The target is the DUF982 domain-containing protein from Mesorhizobium.

Target sequence: MKGSRPVISLLDFDILSRALTSAIRESPESDSMVQARELVCLYTGKKSADQNLIAALLHASRAQLDVEASKTNRPARID

Starting minibinder sequence: PQDILRFIESEAEREKEPGVKRVFTTLANIFISAEKKGKSDYEILSALFFVLNFILNNVEGTPAHKAAPGYKAMKELLPELERRVKELSN

Predicted starting complex, target first:
């Protein structure tokens, strides 16, 4: 298993999480699943992305944005 | 499950290694966000378990990460999350 697919570093995960957070923030109406897949493919140079990685990134980015909304006195988009 | 959040926040505060600190910060964000959305304890802890398990099994830590005190805390937290999720799933 380990030798059959690339292992990403903790730094890579952090970079991807930050990039996805920015993409969702800039385009909140877009499908974040698609955004995550495209970012992972671009970052890894591969034509496909590990679905568990995508799910982990989405959990991290969505949670970060929710917390950020609370800190700025701007609740999650009401409309 | 508030004891889990307190543990996570405590580790995020005290950890000096940026990568490990980021892991605990991420887990705290997931907990807080899910709690605000009214997710069940099962849903919250399952999300934490999923993310932490992925990181520990699929994300390569550097020697510096593995030396950080929080790295051991990450490894200890995973089986506790698993245990709690199983208890809630019956």
């Amino acid at each position: 298993m380990k030798g059959s697919r690339p292992v990403i570093s903790l730094l890579d995960f952090d970079i991807l999480s930050r990039a996805l957070t920015s993409a969702i923030r800039e385009s909140p109406e877009s499908d974040s699943m698609v955004q995550a897949r495209e970012l992972v493919c671009l970052y890894t140079g591969k034509k496909s992305a590990d679905q568990n990685l995508i799910a982990a990134l989405l959990h991290a980015s969505r949670a970060q944005l929710d917390v950020e909304a609370s800190k700025t006195n701007r609740p999650a988009r009401i409309d | 499950p508030q004891d889990i959040l307190r543990f996570i926040e405590s580790e995020a505060e005290r950890e000096k290694e940026p990568g490990v600190k980021r892991v605990f910060t991420t887990l705290a964000n997931i907990f807080i966000s899910a709690e605000k959305k009214g997710k069940s304890d099962y849903e919250i802890l399952s999300a934490l378990f999923f993310v932490l398990n992925f990181i520990l099994n699929n994300v390569e830590g550097t020697p510096a990460h593995k030396a950080a005190p929080g790295y051991k805390a990450m490894k200890e937290l995973l089986p506790e999350l698993e245990r709690r999720v199983k208890e809630l799933s019956n």

All structures here are modelled, and all effects on binding are predicted from those models rather than measured.

Trial 1. What does the change V59->W do to the starting binder?

Prediction: It ranks lower than the start, which remains the reference, the best design so far. The binder's V59 sits in a loop and rests against target I8, S9 and L10. With tryptophan there, the binder cannot be placed reliably on the target, which suggests that the large ring does not fit where valine does.

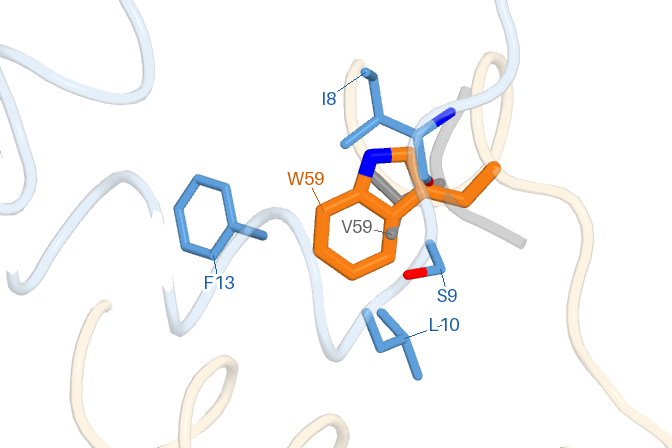
V59->W is shown with the old side chain in gray, the new one in orange, and target I8, S9, L10 and F13 in blue. The close-ups each come from a single predicted structure, whose polar contacts are dashed; the text goes by what most predictions agree on, which may be fewer bonds.

Trial 2. How does N58->Y, in the binder's third helix, fare?

Prediction: It ranks about level with the reference and is not kept. N58 only grazes target R5, V7 and I8. Y58 makes a backbone-to-backbone hydrogen bond with target V7, a kind of bond that needs no particular side chain, while binder V51 loses contact with target A56.

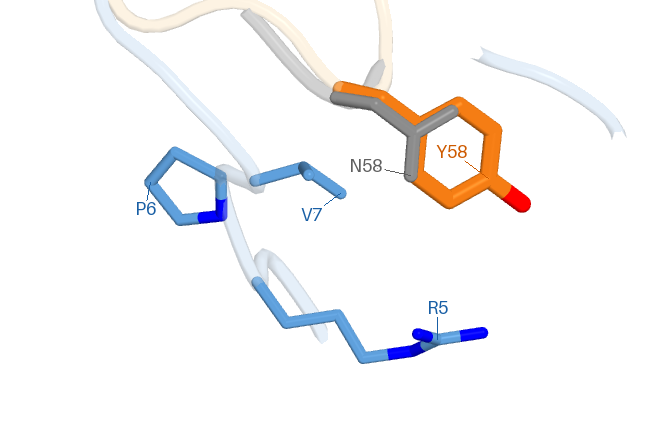
N58->Y is shown beside target R5, P6 and V7.

Trial 3. What follows from R22->N in the binder's second helix?

Prediction: The change is expected to help, and this design becomes the reference. R22 forms a salt bridge with target D14, but it also lies near the positive charge of target R18. N22 still touches D14 without the salt bridge, and binder V51 loses contact with target A56. Relief from repulsion by R18 plausibly outweighs these losses.

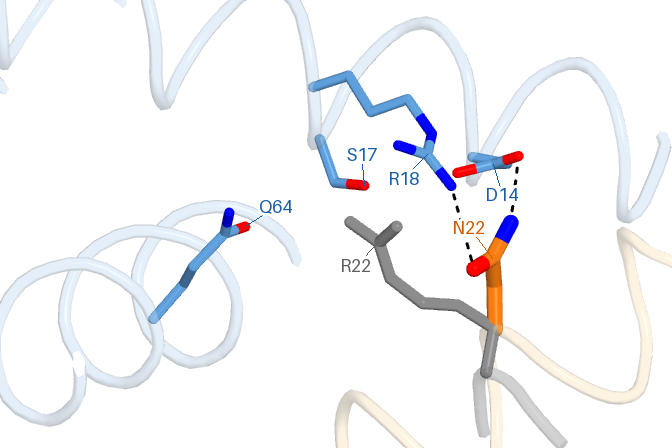
R22->N is shown with target D14, S17, R18 and Q64.

Trial 4. How does V59->K in the binder's loop compare with the reference?

Prediction: It ranks far lower and is dropped. Valine lies against target I8, S9 and L10, whereas the lysine variant has no dependable bound arrangement. A long, charged side chain is probably costly to bury against this largely nonpolar stretch.

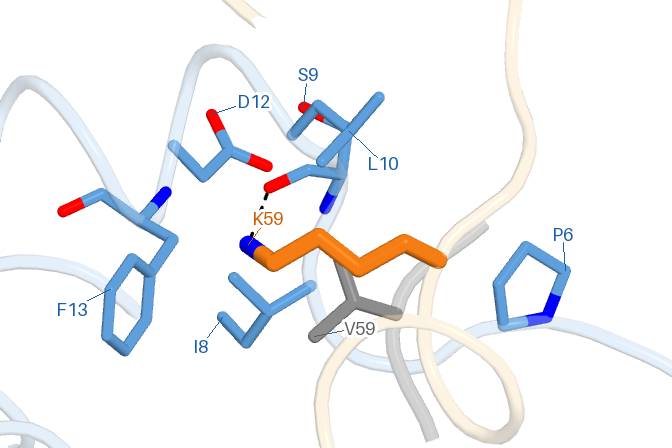
V59->K is shown among target P6, I8, S9, L10, D12 and F13.

Trial 5. What happens with I30->H + I55->V in the binder?

Prediction: The pair is predicted to diminish binding greatly, so the reference stands. I30, in the second helix, contacts target H59 and A63, and I55, in the third, contacts target F13. The variant cannot be docked with confidence. One change adds polarity and the other shortens a nonpolar side chain, and this trial cannot separate their effects.

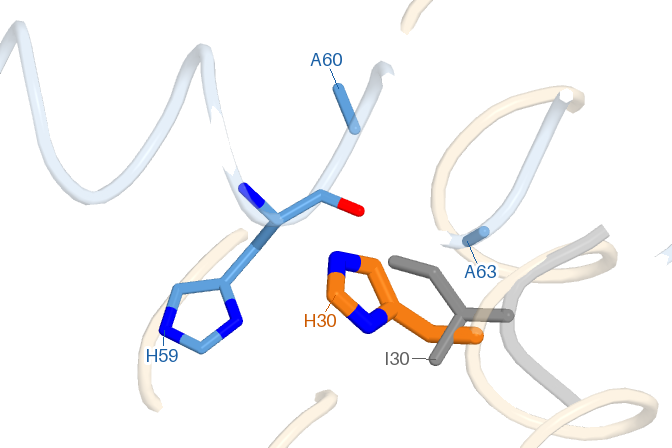
I30->H is shown with target H59, A60 and A63.

Trial 6. And what of the binder pair I30->N + I55->V?

Prediction: It is inferior to the reference by the score and is set aside. The same contacts with target H59, A63 and F13 are at stake, and again the modelled complex is uncertain. With V55 common to both pairs, asparagine appears less harmful than histidine at position 30, perhaps because it is smaller. The cost of V55 itself is unknown.

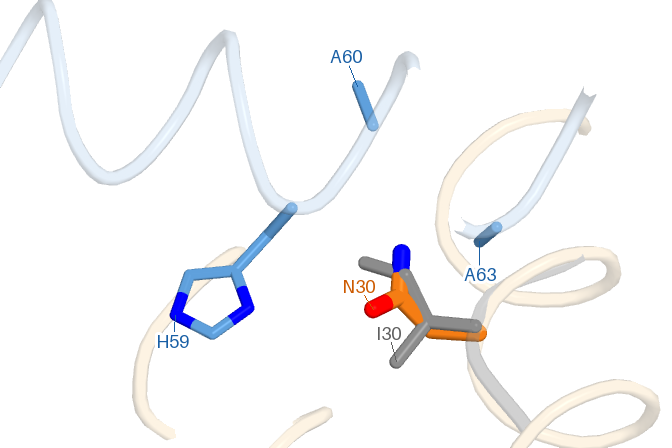
I30->N is shown with target H59, A60 and A63.

Trial 7. Where does T26->V, in the binder's second helix, rank?

Prediction: It ranks about the same as the reference and is not adopted. Both threonine and valine lean on target A60. The two have nearly the same shape, so the threonine hydroxyl seems to matter little here.

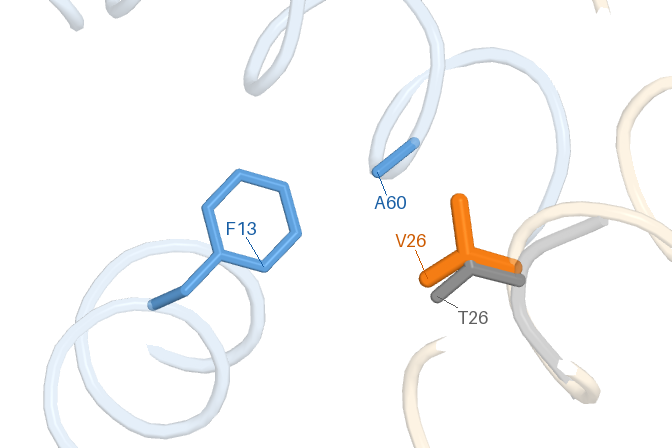
T26->V is shown near target F13 and A60.

Trial 8. What is the effect of Y71->T in the binder's fifth helix?

Prediction: It is expected to make little difference, and the reference keeps Y71. Neither residue holds a consistent contact with the target, which may explain why so large a change in size goes unnoticed.

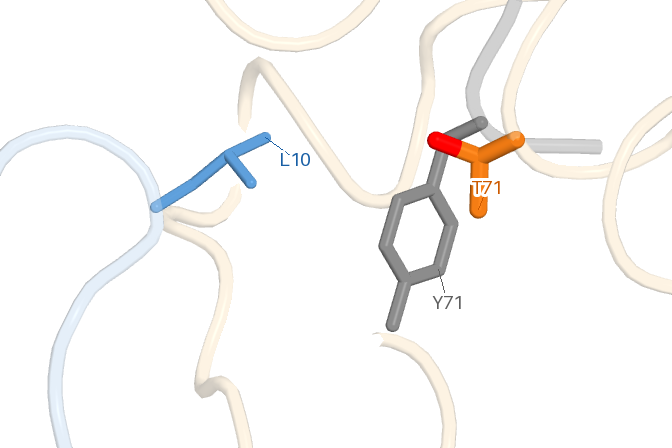
Y71->T is shown with target L10.

Trial 9. How does the binder fare with S33->E + F54->M?

Prediction: These changes are expected to hurt badly, and neither is kept. S33, in the second helix, fits against target A63 and D66 and hydrogen bonds to D66. F54, in the third, covers target N52, L53 and A56. The variant yields no trustworthy complex. Glutamate may crowd and repel D66, and methionine lacks the broad aromatic face, but either change or both could be responsible.

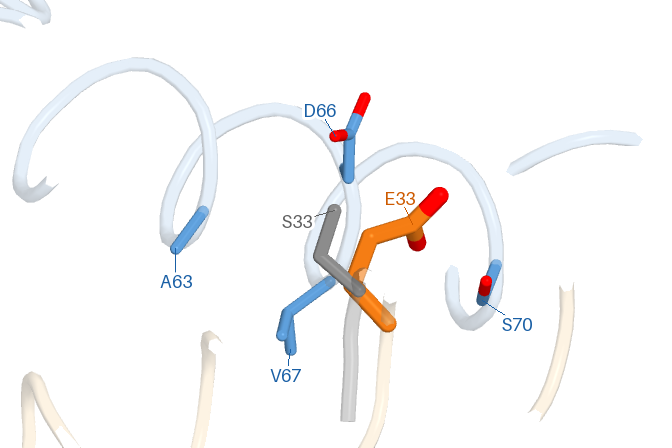
S33->E is shown with target A63, D66, V67 and S70.

Trial 10. What does the binder change I55->T do by itself?

Prediction: It ranks lower, and isoleucine stays. I55 meets the ring of target F13, while the threonine variant has no clear placement on the target. A shorter side chain bearing a hydroxyl is probably a poorer partner for that nonpolar ring.

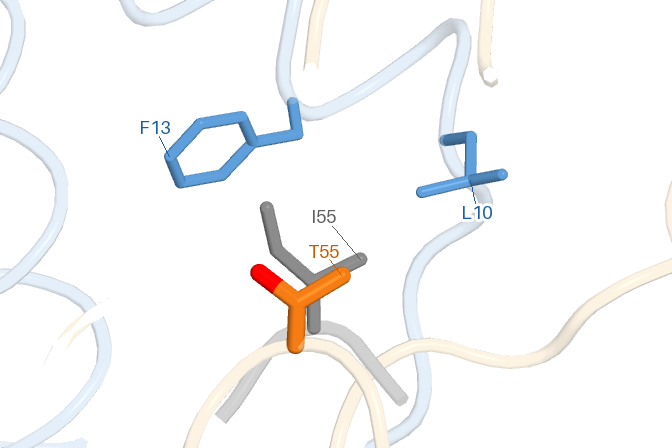
I55->T is shown beside target L10 and F13.

Trial 11. What comes of I30->V + V51->T in the binder's second and third helices?

Prediction: The pair is predicted to diminish binding and is discarded. I30 contacts target H59 and A63, but V30 only brushes A63. V51 contacts target H59, but T51 has no lasting partner. Binder F50 also loses target A55 and H59, and binder F54 loses target L53. The whole patch seems to loosen, though neither change can be blamed alone.

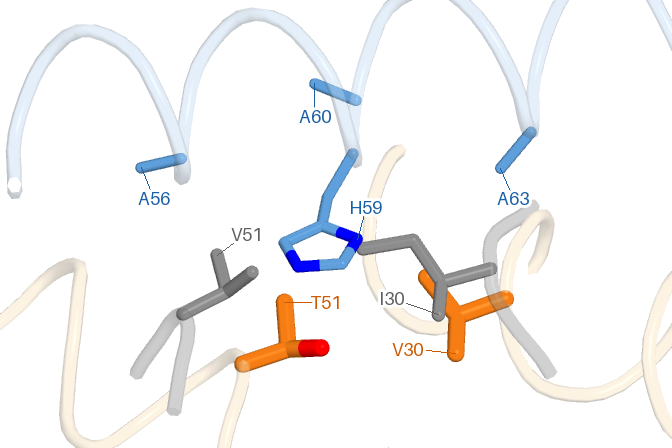
I30->V + V51->T is shown with target A56, H59, A60 and A63.

Trial 12. How does the binder's loop respond to V59->R?

Prediction: The variant is far inferior by the score, leaving the reference in place. Valine's contacts with target I8, S9 and L10 give way to an uncertain complex. Tryptophan, lysine and arginine are all larger than valine, and the charged ones fare worst, so this site appears to favor a compact, nonpolar residue.

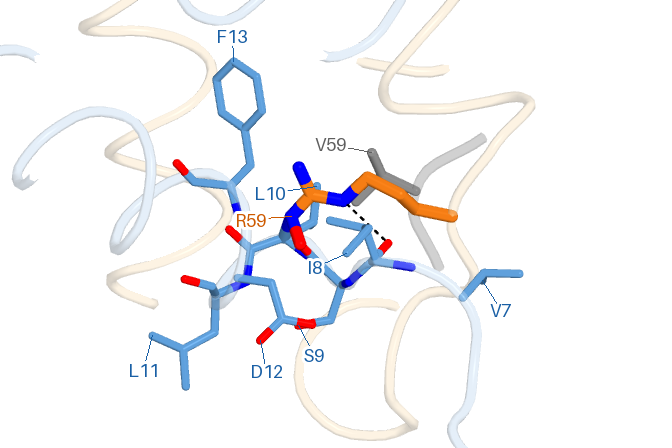
V59->R is shown along the target stretch from V7 to F13.

Trial 13. What does I55->R do in the binder's third helix?

Prediction: It ranks far lower and is not carried forward. Isoleucine touches target F13, but no reliable binding geometry emerges with arginine. Together with the threonine result, this suggests that the position needs nonpolar packing and tolerates a long, charged group especially poorly.

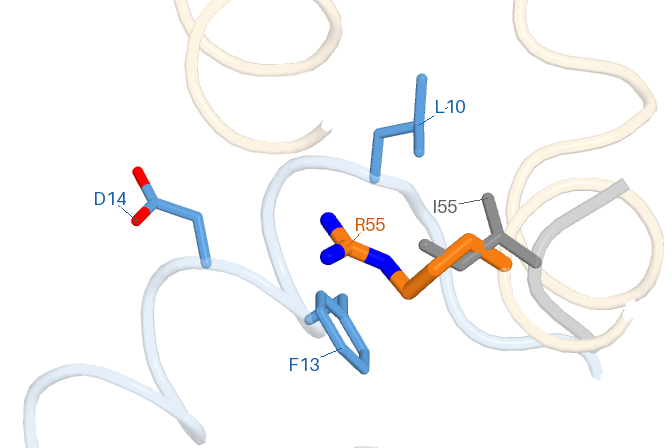
I55->R is shown with the variant laid onto the earlier design's pose, near target L10, F13 and D14.

Trial 14. How does I32->V, in the binder's second helix, compare?

Prediction: It is about equal by the score, and the reference is unchanged. Both side chains reach target V67, so the extra carbon of isoleucine appears dispensable.

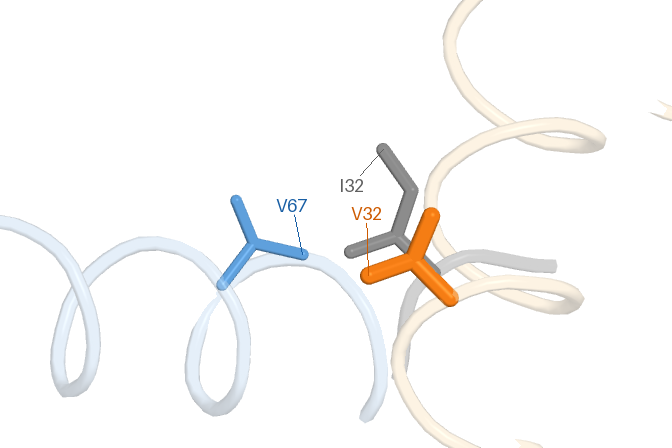
I32->V is shown beside target V67.

Trial 15. What happens when the binder carries S33->M alone?

Prediction: The change is predicted to diminish binding sharply and is rejected. Serine sits close to target A63 and hydrogen bonds to target D66, whereas the methionine variant cannot be positioned with any certainty. Methionine is larger and cannot donate that bond. Both points also apply to the glutamate in trial 9, so small size, the hydroxyl or both probably matter.

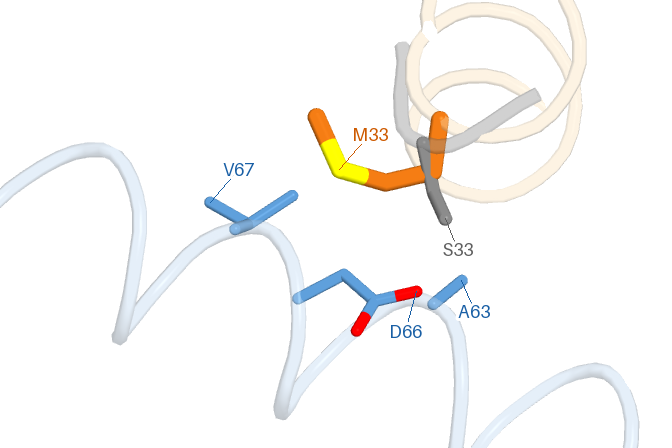
S33->M is shown with target A63, D66 and V67.

Trial 16. Where does N57->Q + N58->M, in the binder's third helix, rank?

Prediction: It roughly ties with the reference and is not retained. Position 57 has no regular target contact before or after. N58 skims target V7 and I8, while M58 settles against I8, but binder E60 loses a backbone hydrogen bond with target L10. The gain and the loss may offset each other.

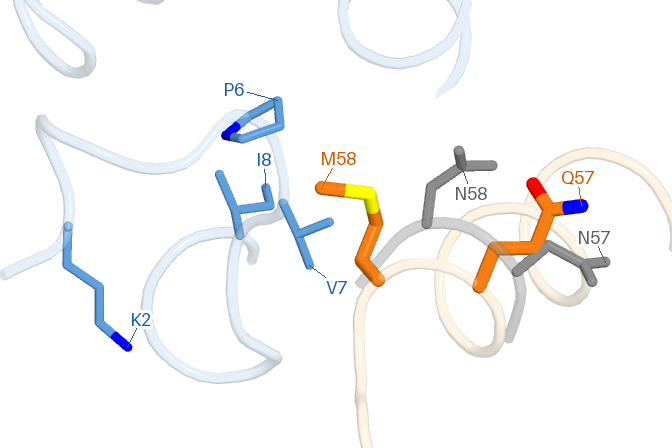
N57->Q + N58->M is shown with target K2, P6, V7 and I8.

Trial 17. What is the effect of G19->L in the binder's second helix?

Prediction: It is predicted to boost binding greatly and joins N22 in the new reference. Glycine hardly reaches target L10, whereas leucine lies against L10, L11 and D14. Binder V59 also gains contact with target F13. Leucine probably covers nonpolar surface that glycine leaves open, and it may steady the helix as well.

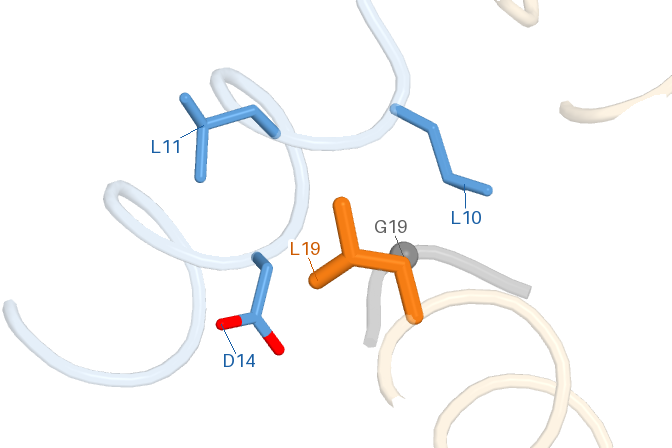
G19->L is shown with target L10, L11 and D14.

Trial 18. What follows from N58->Q + H65->Q in the binder's third and fourth helices?

Prediction: The pair ranks higher, and both changes enter the reference. N58 lightly touches target R5 through I8, and Q58 makes similarly faint contact with P6 and I8. At position 65, histidine and glutamine both rest on target L10. These contacts do not explain the gain, and neither change can take the credit alone.

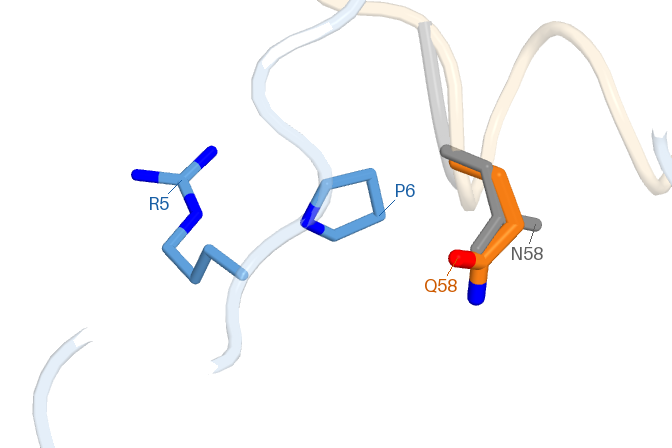
N58->Q is shown beside target R5 and P6.

Trial 19. How does the binder fare with N22->T + Q58->N?

Prediction: The pair is expected to be roughly neutral, so the reference holds. N22 hydrogen bonds to target D14 in the reference, while T22 only grazes it. Position 58 stays in faint contact with the target around P6 and I8. Unless the changes cancel, neither that hydrogen bond nor Q58 is essential, which hints that Q65 contributes to the gain in trial 18.

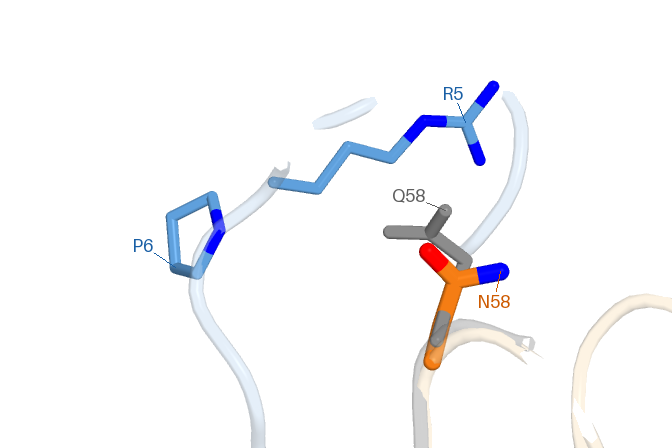
Q58->N is shown beside target R5 and P6.

The best design overall carries G19->L + R22->N + N58->Q + H65->Q. It ranks far higher than the start, and its interface is modelled with confidence.

Final sequence: PQDILRFIESEAEREKEPLVKNVFTTLANIFISAEKKGKSDYEILSALFFVLNFILNQVEGTPAQKAAPGYKAMKELLPELERRVKELSN

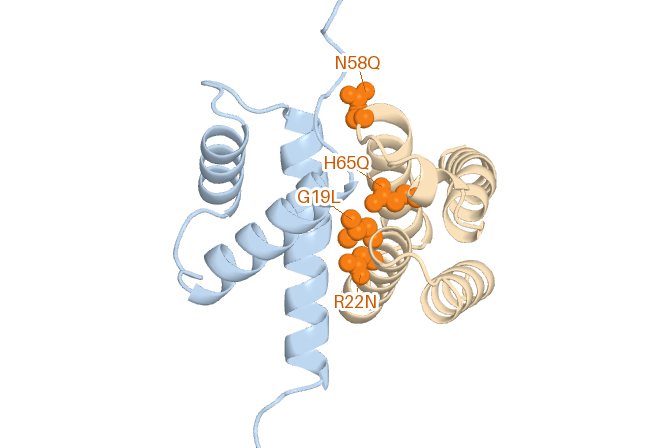
The whole final complex is shown with the target in pale blue, the binder in pale orange, and the side chains that differ from the start as orange spheres.

The predictions favor a binder that covers the target's nonpolar patch at I8, L10, L11 and F13 with well-fitted aliphatic side chains: leucine at binder position 19, isoleucine at 55 and compact valine at 59. Binder E60 adds backbone hydrogen bonds to target I8 and L10, and binder Q65 lies against L10. Near target D14 and R18, a small neutral polar residue at binder position 22 is favored over arginine, even at the price of a salt bridge.

Along the target helix from N52 to S70, the favored design keeps nonpolar binder residues I30, F50, V51 and F54, although these are changed only in paired trials. It also keeps the small hydrogen bond donor S33 beside target D66, with binder K37 and K36 reaching target D66 and S70, respectively. Binder positions 26 and 32 accept valine, and 57, 58 and 71 appear tolerant of the changes tried. The predictions argue against bulk or charge at binder position 59, polarity or charge at 55, long side chains at 33 and, less certainly, polar or shorter residues at 30 and a polar one at 51.